# Recognizing a helical surface: a nanobody against a putative nickel-responsive regulator

A protein surface that mixes leucines with charged residues poses a double problem. A binder gains by shielding the hydrocarbon from water, but pays for any neighbouring charge that it buries without a partner. The largely helical site considered here, on a putative nickel-responsive regulator from Sulfolobaceae, is such a surface.

Target sequence: MNVEKISVSVDKELLKRLEEYMSRTGLGDRSRVVQLALRDFLDERGLGEEDVLGIISIVYEESLAKNALTELQHSLHHLIISTLHVHVNEKVCMEAIAVRGKRKELVELLSLLSKTRGVKKSKLVISTQIEDEDQDSQRV

Starting nanobody: QLQLVESGGGLVQAGGSMRLSCAASRNLGILTMGWHRQAPGKQRELVAKIILSRTDYADSVKGRFTISRDNTKNTVYLQMNSLKVEDTAVYYCAAFLLNDGETYWGQGTQVTVSS

Predicted starting complex, target first:
């Protein structure tokens, strides 16, 4: 195993929630949960300059965010490949936005989206993390 | 609500260089930052703007001016090289706040290029 040990201070209420989750699910490895959480966090906040493909998902209240999201698409169309739009209900929409660009740019776009009025949730998933398994293009 | 403070202007000889700075009171929700200028008797015109990592310049300053952004300091810079007398103007910092749908302006800084 190629690991290093660290020590951290964690808010007592947050730690209690973690321990309750682990108890209920049978997930008895605190380090594994922390590593999963760190990977998810860092995937959304990478500072690399490499070109990547990704998906940004957002949940938003349409009446509050519509104009801002329209302006973003106009201003940043070079990062956007395509969009899947879903009405959750009369007021709330969900979108999956396929994006391309430098990792740092996509992270900045996510940050801007997460701070847009009416945006309730936002996540970024980067697709290039599996290139070791994809190097052999002769596989079927 | 957003405050922009320009600095770095002054007098410079033709062919010289100058760097303008603009500090924003906050970074939250700013889509675009940039610089405009207004020469005596003329309308205010865009000089340079930055959206994320993409930059855009007026034709008259391409190759001479460079805009850059330091998100850790909420600051945008305009590096002006090979200055000409025609660059003499009041330079205004501008920021477009996405949630407000409005552009906010600094008070301006004078740049004077002498021959």
């Amino acid at each position: 195993m190629n690991v290093e040990k660290i020590s951290v201070s964690v808010d007592k209420e947050l730690l209690k929630r973690l321990e309750e989750y682990m108890s209920r699910t049978g997930l008895g490895d605190r380090s594994r949960v922390v590593q999963l959480a760190l990977r998810d966090f860092l995937d959304e906040r990478g500072l690399g300059e490499e070109d990547v493909l990704g998906i940004i998902s957002i949940v938003y209240e349409e009446s509050l965010a519509k104009n801002a999201l329209t302006e973003l698409q106009h201003s940043l169309h070079h990062l956007i490949i395509s969009t899947l739009h879903v009405h959750v209900n009369e007021k709330v929409c969900m979108e999956a936005i396929a994006v391309r660009g430098k990792r740092k740019e996509l992270v900045e776009l996510l940050s801007l989206l997460s701070k847009t009025r009416g945006v309730k949730k936002s996540k970024l998933v980067i697709s290039t993390q599996i290139e070791d398994e994809d190097q052999d293009s002769q596989r079927v | 609500q957003l405050q922009l403070v320009e600095s770095g202007g002054g007098l410079v000889q033709a062919g010289g260089s100058m760097r303008l700075s603009c500090a924003a009171s906050r970074n939250l929700g700013i889509l675009t930052m940039g610089w405009h200028r207004q020469a005596p008797g003329k309308q205010r015109e865009l000089v340079a703007k930055i959206i994320l990592s993409r930059t855009d310049y007026a034709d008259s300053v391409k190759g001479r001016f460079t805009i850059s952004r330091d998100n850790t300091k909420n600051t945008v810079y305009l590096q002006m090289n090979s200055l000409k007398v025609e660059d003499t103007a009041v330079y205004y910092c501008a920021a477009f706040l996405l949630n407000d749908g409005e552009t906010y302006w600094g008070q301006g800084t004078q740049v004077t290029v002498s021959s």

Residues are numbered sequentially along each chain, not by an antibody scheme. The target offers nonpolar A68, L72, L76, L109 and L112, acidic E71, E105 and E108, and basic K115 and R117 where a helix gives way to a loop. The nanobody meets them through its binding loops, CDR1, CDR2 and CDR3.

All structures here are computed, and their binding effects are predicted rather than measured. Each step compares a variant with the reference, the best design so far, and its replacements are carried forward only if it ranks higher.

## 1. N99D

Relative to the reference, N99D is predicted to make the nanobody a poorer binder. In CDR3, N99 lies against target T116 and R117 and hydrogen-bonds to the backbone of K115 and R117. Aspartate has a similar shape but lacks the amide donor, which may matter in this setting. The variant has no reliable pose in which to check that idea.

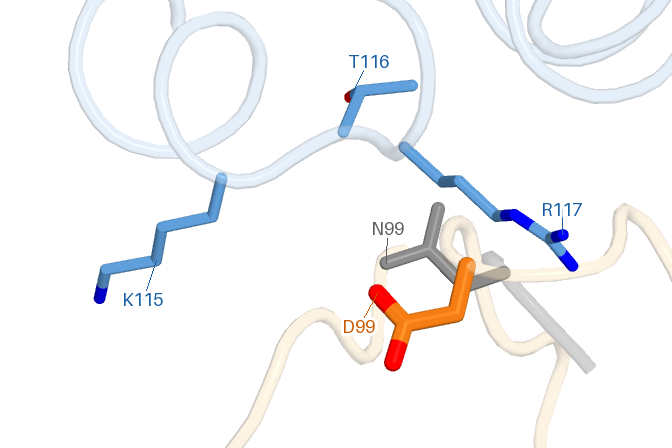
N99D beside target K115, T116 and R117, with the old side chain in gray, the new one in orange and target residues in blue. Each close-up shows one of several predicted models, with close polar atoms joined by dashes; only those that persist from model to model count as bonds in the text.

## 2. L31E, I51Y and S53R

The predicted outcome of L31E, I51Y and S53R is a loss of binding. L31 in CDR1 grazes the target's leucines, while in CDR2, I51 rests on target S75 and L76, and S53 hydrogen-bonds to E105. Added charge and bulk could disturb this fit, but the variant cannot be placed confidently and no single replacement can be blamed.

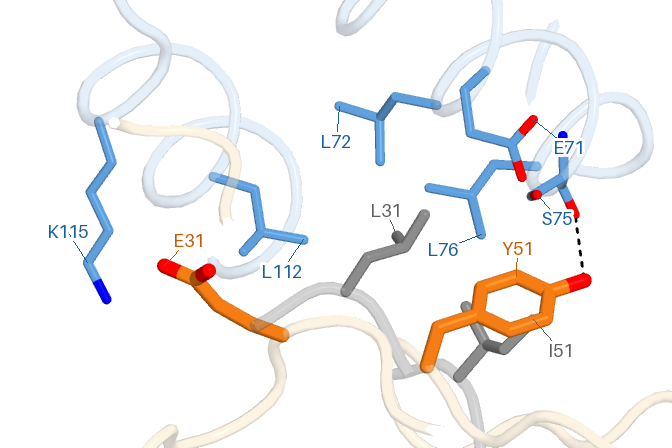
I51Y and L31E with target E71, L72, S75, L76 and L112.

## 3. D56K, N99D and D100S

Versus the reference, the variant with D56K, N99D and D100S is expected to be the weaker binder. D56 in CDR2 makes no persistent contact, and D100 in CDR3 only brushes target R117. The new geometry is uncertain. N99D, already unfavorable alone, may be enough to explain the loss.

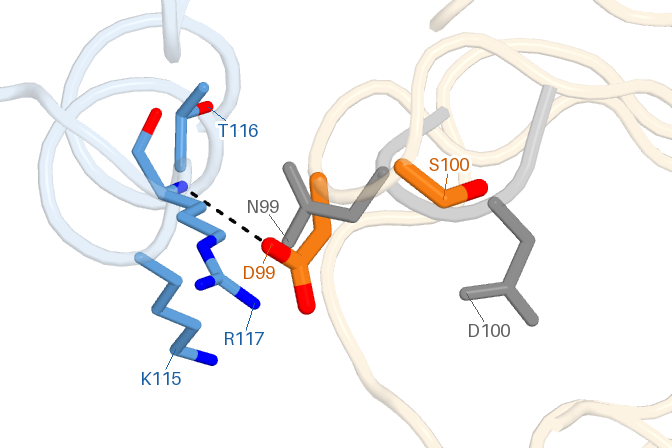
N99D and D100S near target K115, T116 and R117.

## 4. R54L

R54L makes the nanobody a poorer predicted binder than the reference. R54 in CDR2 lies against target H78. Leucine keeps some hydrocarbon but gives up arginine's reach and polar tip, either of which could suit a histidine partner. Without a dependable pose for the variant, this remains an inference.

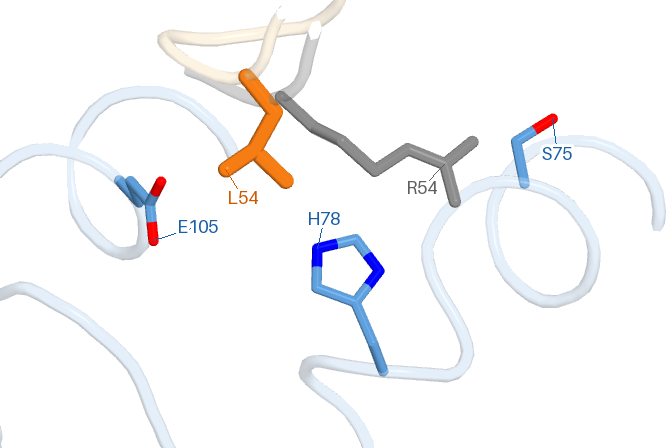
R54L with target S75, H78 and E105.

## 5. G101L

The computed outcome of G101L is a large gain in binding. G101 in CDR3 has no lasting contact with the target, whereas leucine packs against N67 and E71. Even polar residues offer methylene groups, and covering these plausibly extends the interface.

Elsewhere, binder L31 settles onto target L112 and binder L52 onto L109, while the hydrogen bond from S53 to target E105 is lost. This variant becomes the reference.

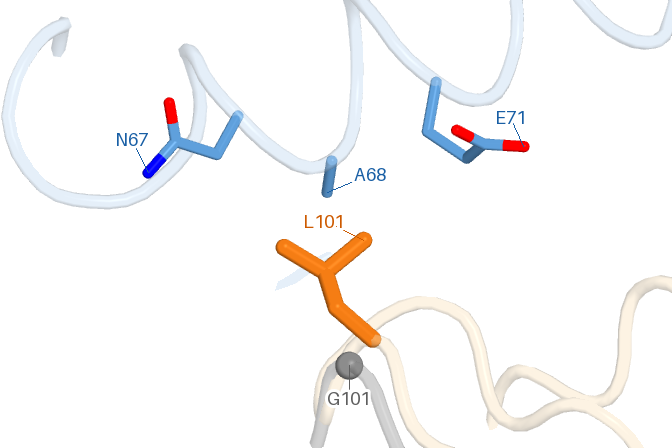
G101L beside target N67, A68 and E71.

## 6. L28V, G29A and N99D

Versus the reference, the variant with L28V, G29A and N99D is predicted to be the stronger binder. In CDR1, G29 only skims target L112 and K115, but A29 packs against K115 and T116. V28 just reaches K115, where L28 in the reference has no stable contact. Binder N27 gains a hydrogen bond to K115, and L31 loses its packing on target L112.

D99 keeps its packing on target R117 and a hydrogen bond to that residue's backbone, but gives up K115 and T116. Since N99D alone is unfavorable in step 1, the CDR1 changes may offset its cost or alter its surroundings. All three replacements enter the new reference, with their separate contributions unknown.

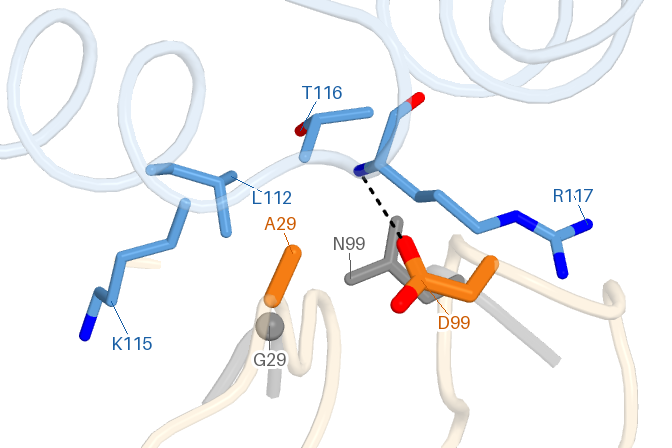
N99D and G29A with target L112, K115, T116 and R117.

## 7. V28Q

Relative to the reference, V28Q is predicted to give a roughly equivalent binder. Valine and glutamine both make only glancing contact with target K115, which probably explains why their different polarity matters so little. V28 stays.

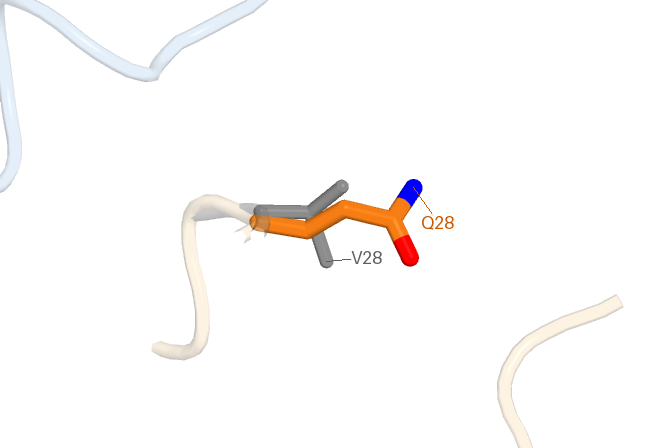
V28Q, with no target residue close enough to be drawn.

## 8. L31I, L52H and S53G

The modelled outcome of L31I, L52H and S53G is a large loss of binding. In the current reference, L31 rests on target L76, L52 spans target L76, E105, E108 and L109, and S53 again hydrogen-bonds to E105. A polar imidazole may fit poorly between the target's leucines, and glycine has no hydroxyl to offer. No trustworthy pose emerges to distinguish these effects from that of reshaping L31.

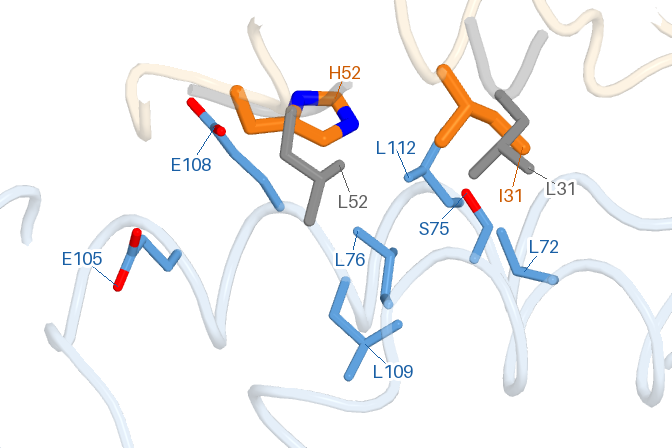
L52H and L31I among target L72, L76, E105, E108, L109 and L112.

## 9. V28E, L31I and L98F

Against the reference, the variant with V28E, L31I and L98F is expected to bind far more weakly. L98 in CDR3 nestles among target A68, E71, L72 and L112, where a rigid phenyl ring may be too large. However, the variant's placement is unresolved, and L31I, shared with step 8, could also contribute, as could the new charge at position 28.

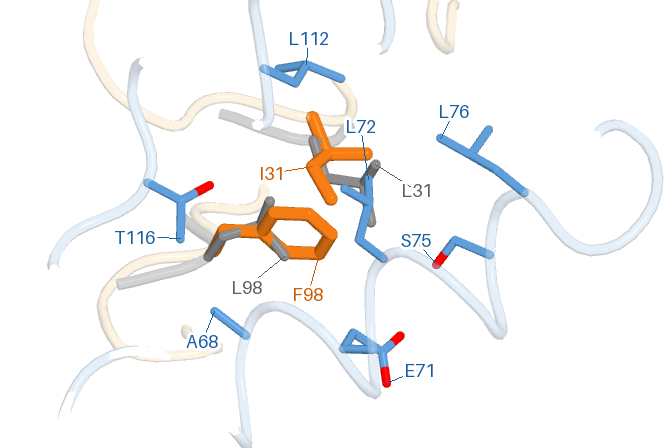
L98F and L31I with target A68, E71, L72, L76 and L112.

## 10. F96N

Relative to the reference, F96N is predicted to make the nanobody a much poorer binder. The F96 ring in CDR3 lies on target E71, whereas the smaller asparagine finds no steady partner. Binder L98 also loses target L72, and D99 loses its hold on R117. New contacts from S53 to target E108 and from D99 to target A68 do not compensate. The ring may therefore help position the rest of CDR3.

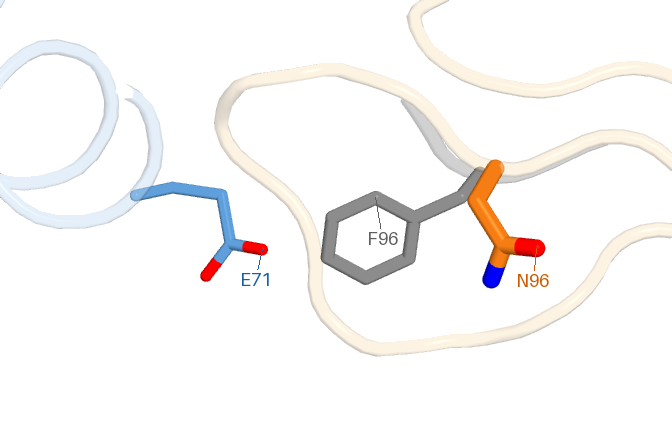
F96N beside target E71.

## 11. F96Y, D99N and L101G

The predicted result of F96Y, D99N and L101G is a large loss of binding. L101G removes the side chain that covers target N67 and E71, undoing step 5, and is a likely cause. The variant has no convincing bound arrangement, so the effects of a hydroxyl at position 96 and a restored amide at 99 remain open.

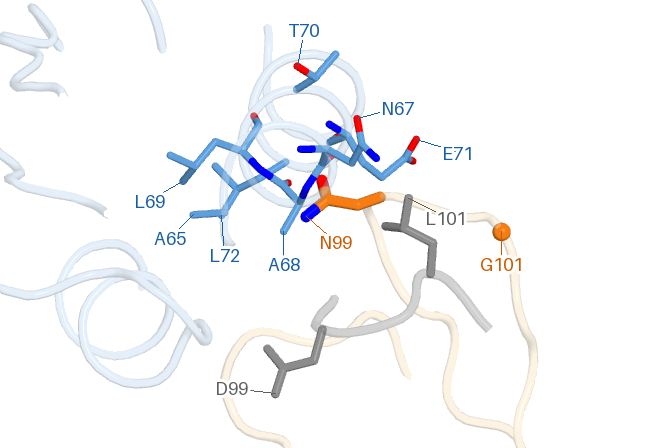
D99N and L101G, with the variant laid onto the earlier design's pose, near target N67, A68, E71 and L72.

## 12. L52N, L98R and D99Q

Versus the reference, the variant with L52N, L98R and D99Q is computed to be much the weaker binder. Two broadly packed leucines become polar or charged, and the residue facing target R117 lengthens. Placing an amide and a guanidinium group against the target's leucines would probably be costly, although the new contacts cannot be established.

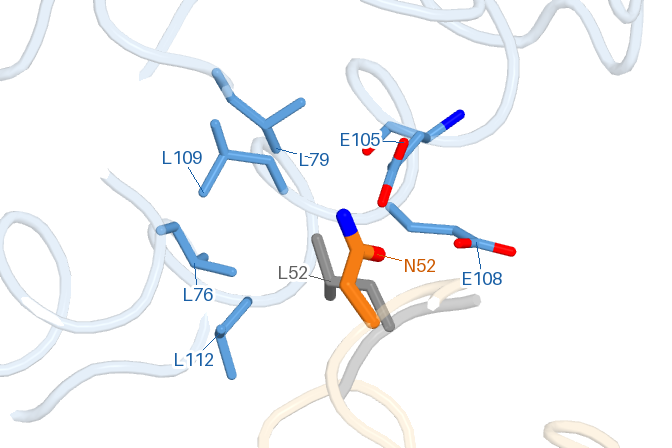
L52N, with the variant laid onto the earlier design's pose, near target L76, L79, E105, E108 and L109.

## 13. L101Y

L101Y is predicted to leave the nanobody a far poorer binder than the reference. Tyrosine retains packing on target E71 but loses N67, and binder L31 no longer packs on target L76. With both glycine and tyrosine ranking below leucine, this position seems to favor a branched aliphatic shape of intermediate size.

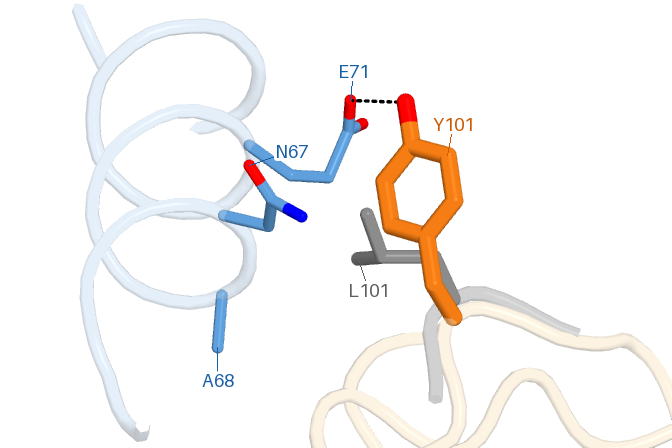
L101Y beside target N67, A68 and E71.

## 14. A29L, S53A and R54N

The computed outcome of A29L, S53A and R54N is a large loss of binding. L29 keeps target K115 and trades T116 for L112. A53 scarcely reaches target E105, and N54 still lies against H78, but neither retains its predecessor's hydrogen bond. The bond from binder N27 to target K115 also disappears.

Packing shifts as well: binder L31 moves from target L76 to L72, I51 gains S75, L101 gains A68, and L98 loses E71. The new packing apparently fails to repay the lost contacts, though the cost cannot be divided among the replacements.

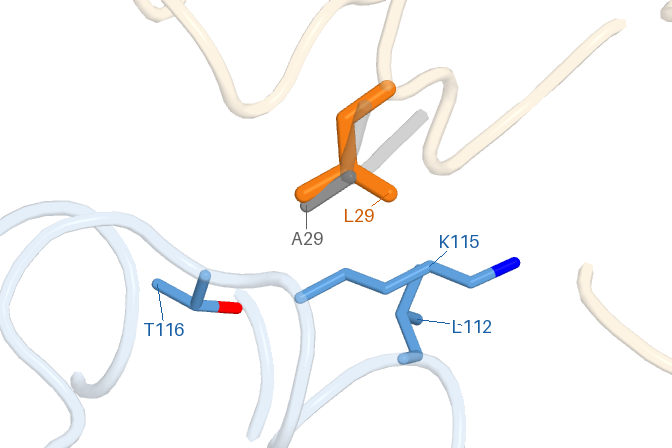
A29L with target L112, K115 and T116.

## 15. S53G

Versus the reference, the S53G variant is predicted to be the weaker binder. Removing the serine side chain removes the hydrogen bond to target E105, and neighbouring binder L52 loses its packing on the same glutamate. The hydroxyl probably helps hold CDR2 against the helix, and glycine's flexibility may add to the penalty.

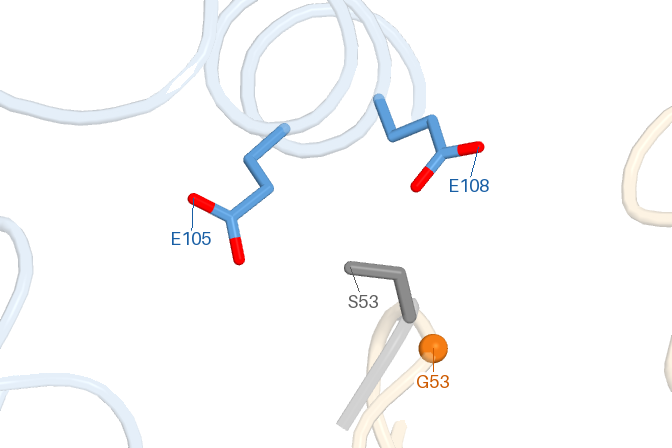
S53G near target E105 and E108.

## 16. N27Q, L31V and R54S

Relative to the reference, N27Q, L31V and R54S together are expected to make a much poorer binder. N27 hydrogen-bonds to target K115, L31 rests on L76, and R54 now both packs against and hydrogen-bonds to H78. Each replacement changes side-chain length and could spoil that spacing, but the variant's pose is too uncertain to show which matters.

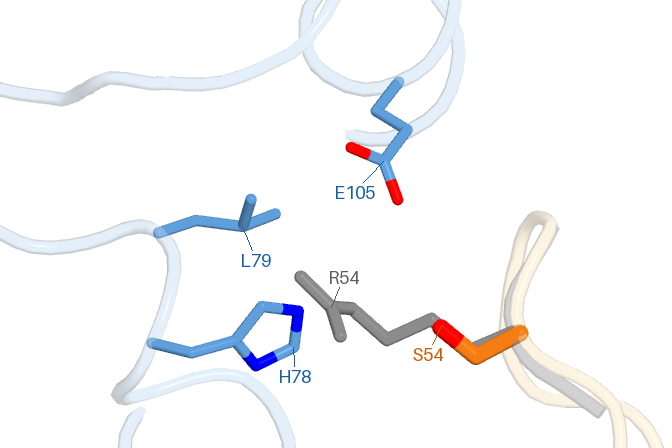
R54S with target H78, L79 and E105.

## 17. D99Q

The predicted outcome of D99Q is a loss of binding. Glutamine still lies against target R117 but no longer hydrogen-bonds to its backbone. The extra methylene may misplace the polar group, since the shorter asparagine and aspartate can each make such a bond. Losing a negative charge beside a basic stretch could also contribute.

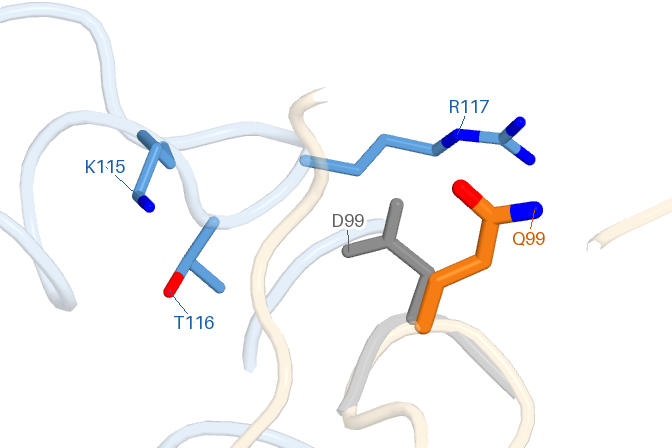
D99Q beside target K115, T116 and R117.

## What the target asks of a binder

The best design is the variant from step 6, carrying L28V, G29A, N99D and G101L. It is predicted to bind far better than the starting nanobody, and its interface is modelled with moderate confidence.

Final sequence: QLQLVESGGGLVQAGGSMRLSCAASRNVAILTMGWHRQAPGKQRELVAKIILSRTDYADSVKGRFTISRDNTKNTVYLQMNSLKVEDTAVYYCAAFLLDDLETYWGQGTQVTVSS

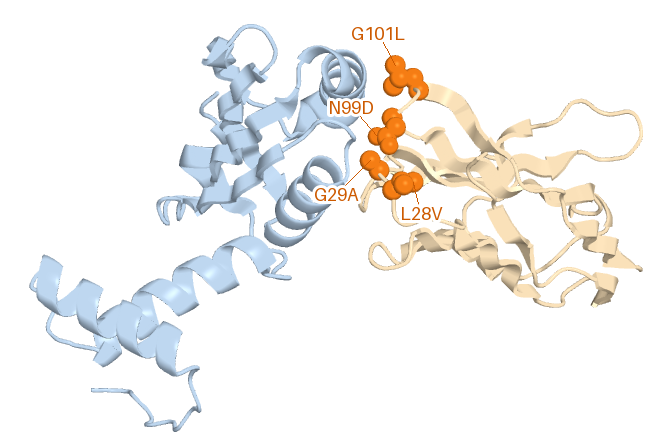
The final complex, with the target in pale blue, the binder in pale orange and the side chains that differ from the start as orange spheres.

The predictions favor well-fitted hydrophobic side chains across the target's helices. Single replacements give the clearest support to leucine at binder position 101, against target N67 and E71, and phenylalanine at 96, against E71. Binder L31, I51, L52 and L98 cover the leucine-rich surface, although the evidence for keeping them comes only from combined changes.

Around this packing, the favored design pairs binder S53 with target E105, R54 with H78, N27 with K115, and D99 with the R117 backbone. Aspartate at 99 is supported only alongside the accompanying replacements. A small alanine at 29 fits against target K115 and T116, while position 28 accepts valine or glutamine.

The predictions argue against glycine or tyrosine at 101, asparagine at 96, leucine at 54, and replacements that sacrifice the hydrogen bonds at 53 or 99. More tentatively, they also disfavor polar or bulkier side chains in place of the leucines at 52 and 98.